# Nanobody mutations against succinoglycan biosynthesis protein ExoI

The target is succinoglycan biosynthesis protein ExoI from Rhodobacterales, possibly a single domain of it.

Target sequence: MKRILTAASFILATTALAGGTYVRDADTIVVDGTPVRLNGVDAPELGTRSGRNAKRWMVNYLRGKTVTCDLNGERTYDRWVGVCYADGQDVGAAVIAAGHALDCPRYSGGRYRKLETAAAKSRLKRAGYCR

Starting nanobody, numbered sequentially along the chain: QVQLQESGGGLVQAGGSLRLSCTYSGQVIRILSMGWFRQAPGKERETVATIALFSRYTQYADAVKGRFTISRDNAKDTVYLEMNSLKPEDTAVYYCASSLVTPDAPPYYNWGQGTQVTVSS

Backbone model:
């Protein structure tokens, strides 16, 4: 009796968002095909639980919103550096206020520092380059 | 818990100007952005203008671009809507709103009570 092996169609589970926005991780989003590194946001690495939770939060946060970005002219690898707005809300401010990232004061000048939650400060480790 | 207090509505002739004010208080650290919205009789509430509180980013509905200006005064915890060249179709109840975020939910709007703007022809 032969059992048919169902070849699992390997659909890369990209969490696609309306309006051509895609989340790489909590500090990098792709807006209309343009990868944007969120300026001044220090998110945990994607390979950690905190990083996966932060990405999931960002996907849910951006769902159904129109995203625009103000790029500052810097590039890093394939990304432009900028500040993005989801229906007019600062995306970097939102992810930090939600407890999923820390301010990166070297690049933000401390812009998001007051939004950091006590829980995030105790749970997350600020990257050395943010000092 | 953010409290919003609107003021500055009223009756004005077409072509005139008004300035709306919205003072916010309470847990203001949680506010990501402020906005003005309006609802005319028989219509859905619509965005008029928004301002991010952590940058100078502003956004306007097409119908008000060039006529309305949103601004903020962080020292007074107040957001303004300067309305110029008013038209009868600008007649609506205008609401101030703050966008708040929680860890496990999308941001939501906290709404003021509204202030009536009436533009006569």
């Amino acid at each position: 009796m032969k059992r048919i092996l169902t070849a699992a169609s390997f659909i890369l589970a990209t969490t696609a968002l309306a309006g051509g926005t895609y989340v790489r991780d909590a500090d990098t989003i792709v807006v209309d095909g343009t990868p944007v590194r969120l300026n001044g946001v220090d998110a945990p690495e994607l390979g950690t639980r905190s990083g996966r939770n932060a990405k999931r939060w960002m996907v849910n946060y951006l769902r159904g919103k129109t995203v625009t970005c103000d790029l500052n002219g810097e590039r890093t690898y394939d990304r432009w550096v900028g500040v993005c707005y989801a229906d007019g809300q600062d995306v970097g401010a939102a992810v930090i206020a939600a407890g999923h990232a820390l301010d990166c004061p070297r690049y933000s000048g401390g812009r998001y520092r007051k939004l950091e939650t006590a829980a995030a400060k105790s749970r997350l480790k600020r990257a050395g380059y943010c000092r | 818990q953010v409290q919003l207090q609107e003021s500055g509505g009223g009756l004005v002739q077409a072509g005139g100007s008004l300035r709306l004010s919205c003072t916010y208080s309470g847990q203001v650290i949680r506010i990501l952005s402020m906005g003005w919205f309006r609802q005319a009789p028989g219509k859905e509430r619509e965005t008029v203008a928004t301002i991010a509180l952590f940058s100078r980013y502003t956004q306007y509905a097409d119908a008000v671009k060039g006529r309305f200006t949103i601004s903020r005064d962080n020292a007074k915890d107040t957001v303004y809507l300067e309305m110029n060249s008013l038209k009868p179709e600008d007649t609506a109840v205008y609401y101030c709103a703050s966008s708040l975020v929680t860890p496990d939910a999308p941001p939501y709007y906290n709404w003021g009570q509204g202030t009536q703007v009436t533009v006569s022809s």

All structures and binding effects are model predictions, and experiments might show something different.

## Design 1: serine in place of Ala52

Serine adds a hydroxyl at Ala52 in the nanobody's CDR2, whose contacts are unknown because the starting design cannot be placed reliably on the target. Predicted affinity decreases. Placement remains uncertain, so contacts offer no explanation.

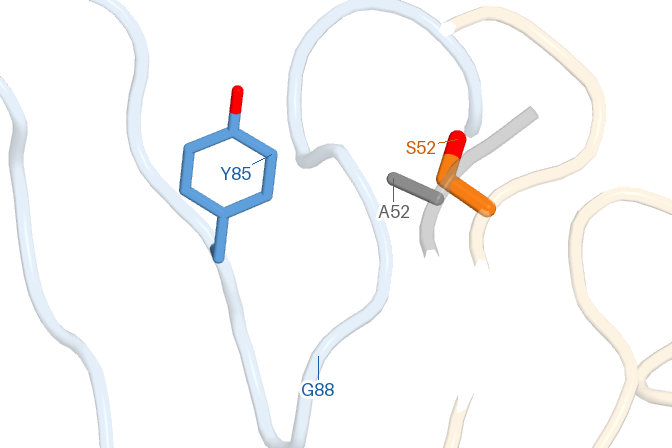
Serine in place of Ala52 near target Tyr85 and Gly88, with the old side chain gray, the new one orange and target residues blue. Throughout, dashed lines are the polar contacts of just the one model drawn; some don't hold up in repeat predictions, and the text doesn't count them.

## Design 2: tryptophan in place of Tyr57

Nanobody Tyr57, also in CDR2 and without established contacts, becomes the larger tryptophan. This design ranks lower than the start and has no dependable binding position to interpret.

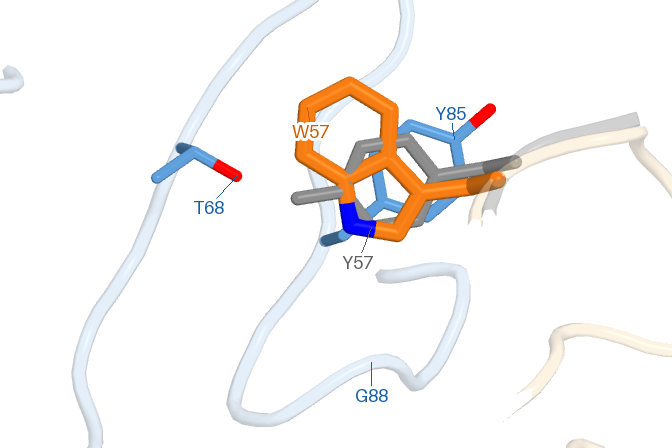
Tryptophan in place of Tyr57, with target Thr68, Tyr85 and Gly88.

## Design 3: phenylalanine in place of Tyr57

Phenylalanine keeps the ring of nanobody Tyr57 and removes its hydroxyl. Predicted affinity falls. The binding mode is still unresolved, and the starting sequence remains the working design.

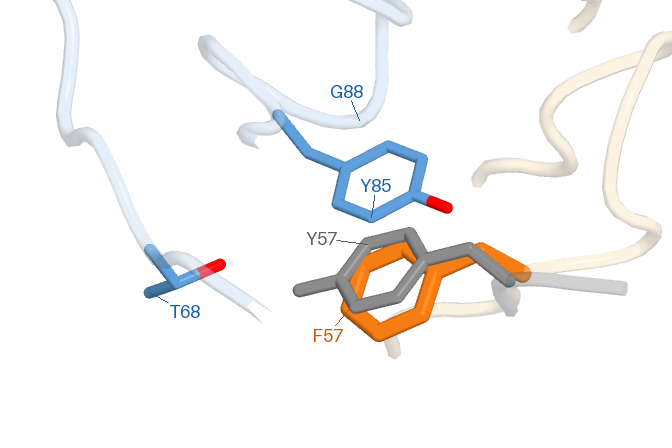
Phenylalanine in place of Tyr57, with target Thr68, Tyr85 and Gly88.

## Design 4: tyrosine in place of Phe54

Tyrosine adds a hydroxyl to CDR2 residue Phe54, which has no defined contacts. Predicted affinity increases, and this becomes the working design.

The nanobody now adopts a defined position, with Tyr54 against the target's helical Ala93 and Leu115. The ring may cover these nonpolar side chains while its hydroxyl suits more polar surroundings, although no hydrogen bond is evident.

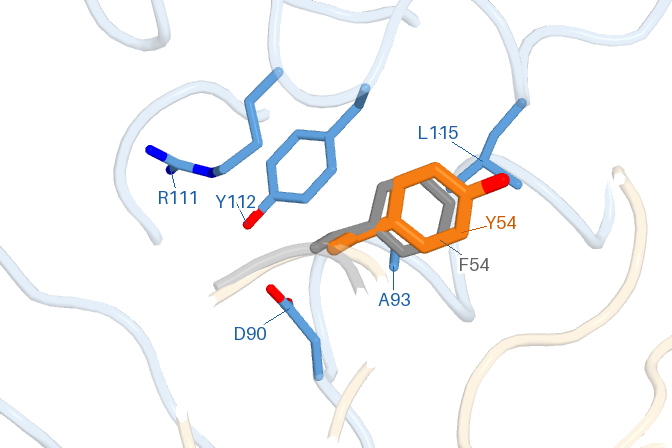
Tyrosine in place of Phe54, with target Asp90, Ala93, Arg111, Tyr112 and Leu115.

## Design 5: tryptophan in place of Tyr57, with Tyr54 present

In the working design, nanobody Tyr57 hydrogen-bonds to target Thr68 and rests against Tyr85 and Gly88. Tryptophan in its place is predicted to destabilize the complex strongly. The binding position becomes uncertain, perhaps because the fused rings fit poorly against the strands carrying Thr68 and Tyr85.

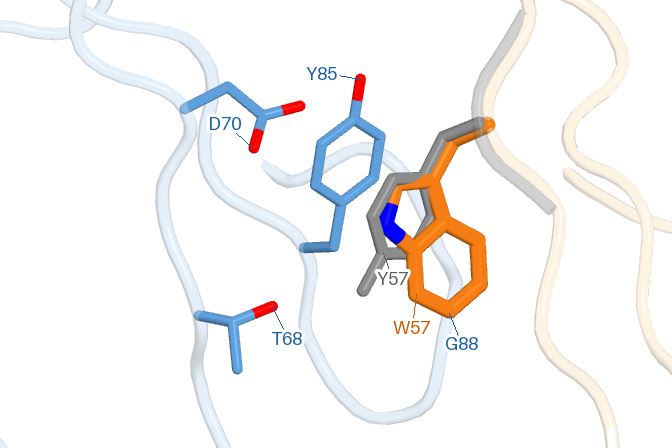
Tryptophan in place of Tyr57, with target Thr68, Asp70, Tyr85 and Gly88.

## Design 6: lysine in place of Leu32

Lysine replaces CDR1 residue Leu32, which sits against target Ala93, Ala94 and Leu115. Predicted affinity falls sharply, and no reliable binding mode remains. These nonpolar side chains offer no partner for a charge, so burying lysine among them is probably costly.

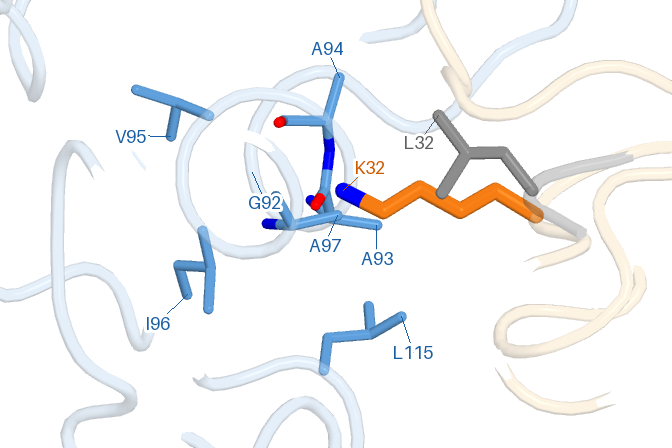
Lysine in place of Leu32, overlaid on the earlier pose, with target residues including Ala93, Ala94 and Leu115.

## Design 7: methionine in place of Ala52

Nanobody Ala52 only grazes target Tyr85 and Gly88, and methionine lengthens it considerably. The design ranks much lower and loses its defined placement. Alanine's light contact may conceal a space too tight for a long side chain.

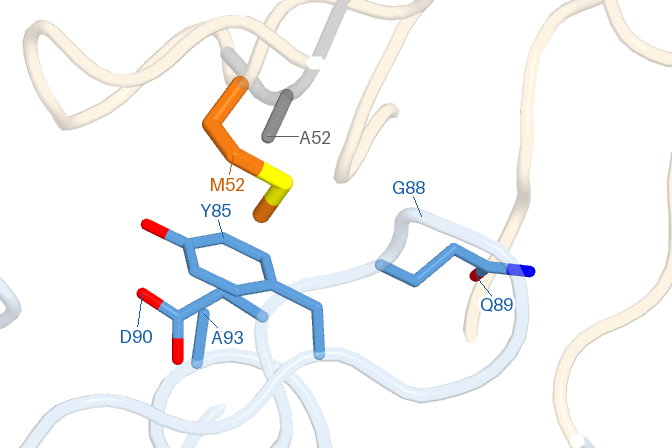
Methionine in place of Ala52, with target Tyr85, Gly88, Gln89, Asp90 and Ala93.

## Design 8: phenylalanine in place of Ile29

Phenylalanine replaces Ile29 in CDR1, which lies against target Lys114. Predicted affinity is far lower, and the model no longer settles on a complex. Isoleucine's compact, branched shape may fit the lysine's hydrocarbon stem, or support CDR1, better than a flat ring does.

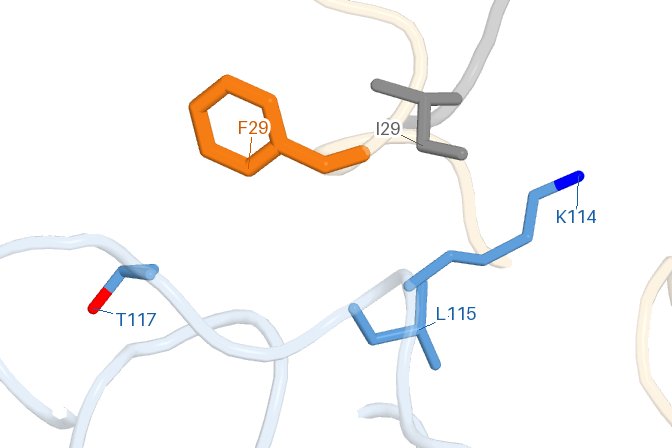
Phenylalanine in place of Ile29, with target Lys114, Leu115 and Thr117.

## Design 9: glycine in place of Ala105

Glycine removes the methyl group of CDR3 residue Ala105, which brushes target Trp57. Predicted affinity rises markedly, and the mutation joins Tyr54 in the working design.

Gly105 touches target Trp57 just as lightly, so direct contact does not explain the gain. Glycine may allow a backbone conformation that seats CDR3 better.

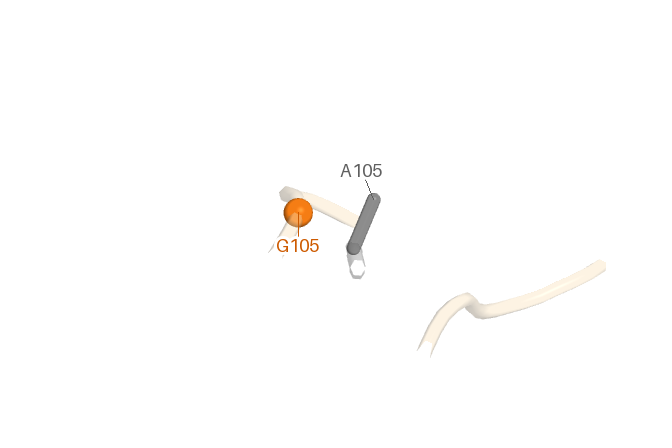
Glycine in place of Ala105, with no target residue close enough to be drawn.

## Design 10: serine in place of Ala52, with Tyr54 and Gly105 present

Nanobody Ala52 now rests against target Tyr85. With serine there, predicted affinity decreases steeply.

Ser52 leaves Tyr85 and makes only glancing contact with target Gly88 and Asp90. Nanobody Tyr54 trades target Tyr112 for Ala93, and nanobody Ser99 loses contact with target Gln89. Since both serine and methionine fare poorly, the site appears to need a residue that is small as well as nonpolar.

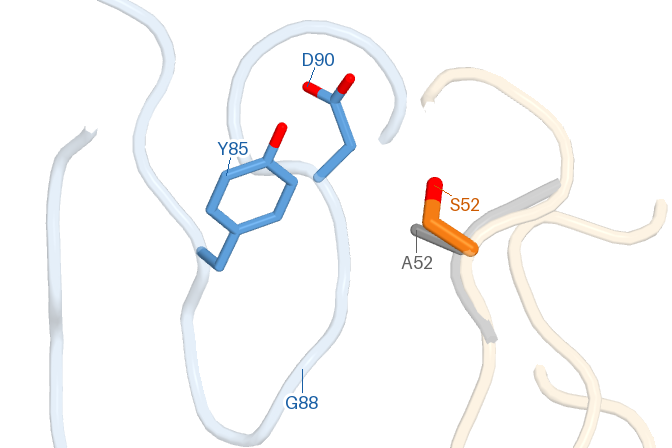
Serine in place of Ala52, with target Tyr85, Gly88 and Asp90.

## Design 11: tryptophan in place of Val101

Tryptophan replaces CDR3 residue Val101, which nestles among the target's helical Trp57, Tyr61, Ala94, Ala97 and Ala98. The mutation is predicted to destabilize the complex severely, leaving its geometry unresolved. Valine probably fills this hydrophobic pocket already, with no room for an indole.

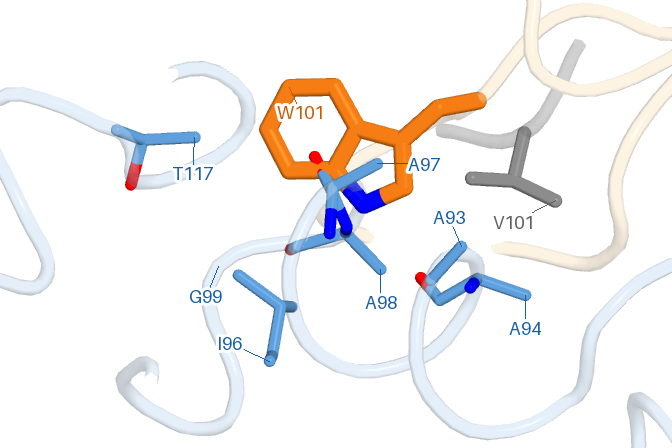
Tryptophan in place of Val101, overlaid on the earlier pose, with target residues including Ala94, Ala97 and Ala98.

## Design 12: histidine in place of Tyr57 and glycine in place of Pro107

Histidine replaces nanobody Tyr57, which hydrogen-bonds to target Thr68 and contacts Tyr85 and Gly88. Glycine replaces CDR3 residue Pro107, which lies against target Tyr61. Predicted affinity is higher, and both mutations enter the working design.

His57 retains only the Tyr85 contact, and Gly107 has no persistent target contact, so these positions' contacts do not account for the gain. A smaller polar ring or a more flexible CDR3 could help, but neither mutation is tested alone.

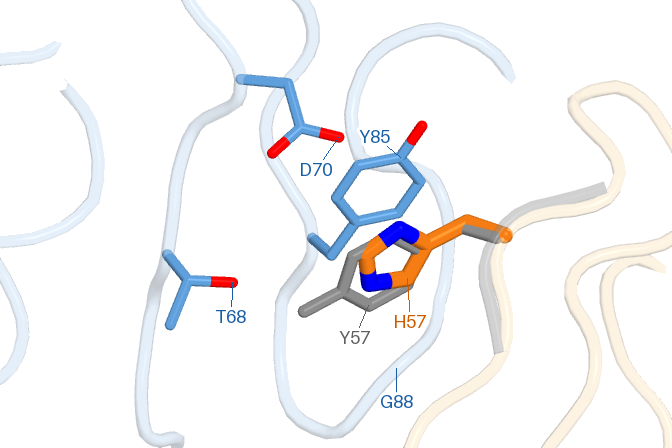
Histidine in place of Tyr57, with target Thr68, Asp70, Tyr85 and Gly88.

## Design 13: glutamate in place of Pro103

Glutamate replaces CDR3 residue Pro103, whose backbone hydrogen-bonds to target His100. Predicted affinity is essentially unchanged, and the working design keeps proline. Glu103 makes the same backbone bond, suggesting that the side chain matters little here.

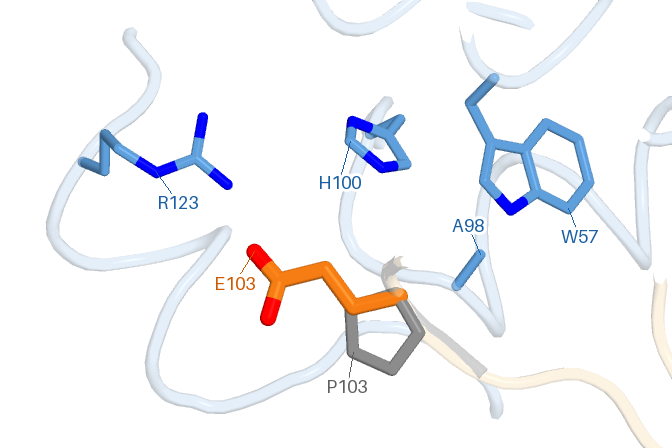
Glutamate in place of Pro103, with target Trp57, Ala98, His100 and Arg123.

## Design 14: methionine in place of Ile29 and phenylalanine in place of Tyr54

Methionine replaces nanobody Ile29, beside target Lys114, while phenylalanine replaces nanobody Tyr54, which contacts target Tyr112 and Leu115. The design ranks far lower and cannot be placed with confidence. Losing the hydroxyl reverses the gain-producing mutation of design 4, but the unbranched methionine may also contribute, and the effects cannot be separated.

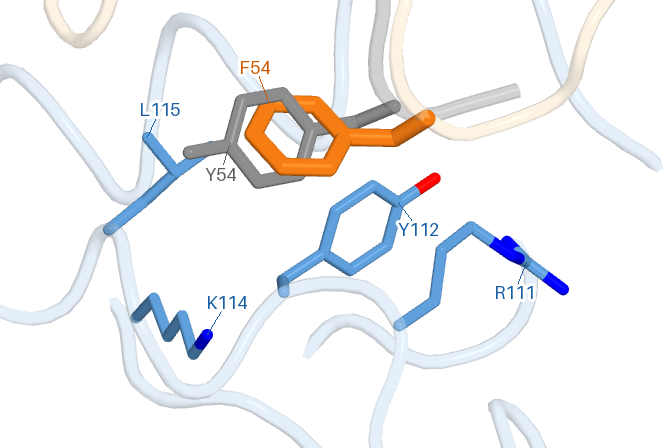
Phenylalanine in place of Tyr54, with target Arg111, Tyr112, Lys114 and Leu115.

## Design 15: leucine in place of Gly105

Leucine replaces nanobody Gly105, whose backbone hydrogen-bonds to target Trp57 in the working design. Predicted affinity falls.

Leu105 makes no lasting target contact. Nanobody Ser99 gains a hydrogen bond to target Gln89, but neighboring Val101 loses target Tyr61, and nanobody Thr102 and Pro103 lose their backbone bonds to target Trp57 and His100. Glycine's advantage over both alanine and leucine suggests that a side chain here disturbs the shape of CDR3.

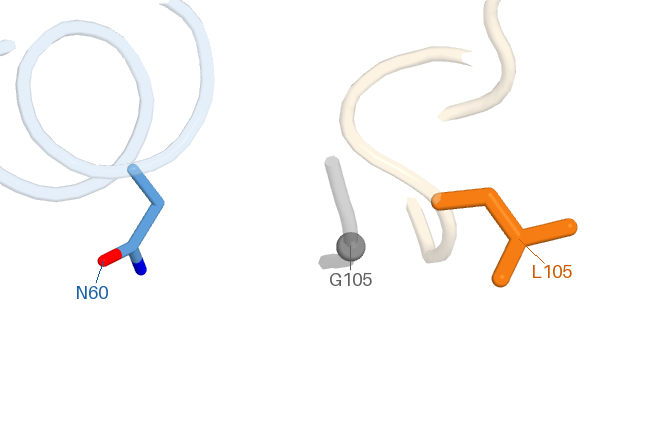
Leucine in place of Gly105, with target Asn60.

## Design 16: tyrosine in place of Arg30 and glutamine in place of Tyr109

Tyrosine replaces CDR1 residue Arg30, which hydrogen-bonds to the backbone of target Ala97 and Leu115 and also lies against Leu115. Glutamine replaces CDR3 residue Tyr109, which hydrogen-bonds to target Gln89. Predicted affinity decreases greatly, and the binding position becomes uncertain.

Tyrosine is unlikely to reproduce arginine's bonds to backbone carbonyls, and glutamine may be too short to reach target Gln89. Either mutation or both could be responsible.

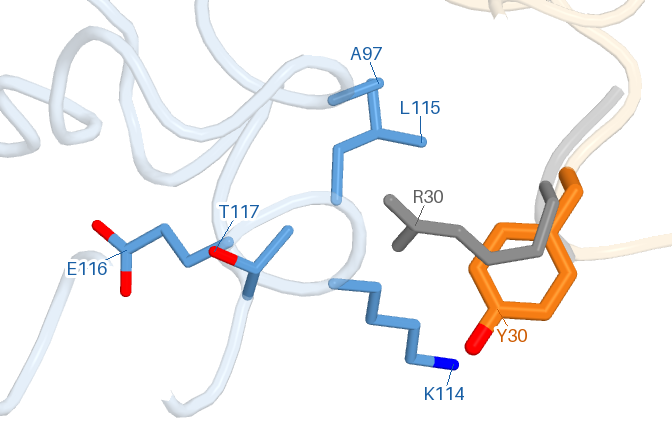
Tyrosine in place of Arg30, with target Ala97, Lys114, Leu115, Glu116 and Thr117.

## The best design

Design 12 is the best overall, carrying Tyr54, His57, Gly105 and Gly107. Its predicted affinity is far higher than that of the start, and its interface is modelled with confidence.

Sequence: QVQLQESGGGLVQAGGSLRLSCTYSGQVIRILSMGWFRQAPGKERETVATIALYSRHTQYADAVKGRFTISRDNAKDTVYLEMNSLKPEDTAVYYCASSLVTPDGPGYYNWGQGTQVTVSS

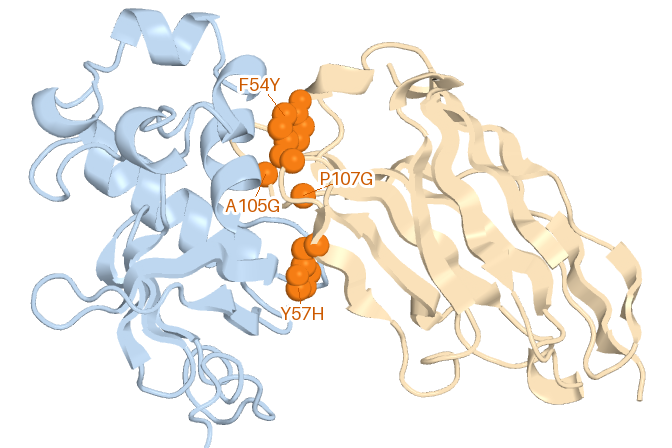
The whole complex, with the target pale blue, the nanobody pale orange and side chains that differ from the start as orange spheres.

## What the predictions favor against ExoI

On the target's helices, the predictions favor closely fitting hydrophobic residues: nanobody Val101 in the pocket beside Trp57 and Tyr61, Leu32 against Ala93, Ala94 and Leu115, and Ile29 against Lys114. Nanobody position 54 favors tyrosine over phenylalanine, with its ring against target Tyr112 and Leu115.

Against target Tyr85, nanobody position 52 favors small, nonpolar alanine. Histidine suits nanobody position 57, at least when paired with Gly107. In CDR3, position 105 favors glycine, and the backbones of Thr102 and Gly105 bond to target Trp57. Position 103 accepts proline or glutamate while its backbone holds target His100.

Polar side chains complete the modelled interface, though none of these is tested alone. Nanobody Arg30 bonds to the backbone of target Ala97 and Leu115, Ser55 to target Tyr85 and Asp90, Gln59 to target Thr68 and the Gly88 backbone, and Tyr109 to target Gln89.

The predictions disfavor added bulk at nanobody positions 29, 52, 57, 101 and 105, lysine at 32, serine at 52, and replacing Arg30 and Tyr109 together.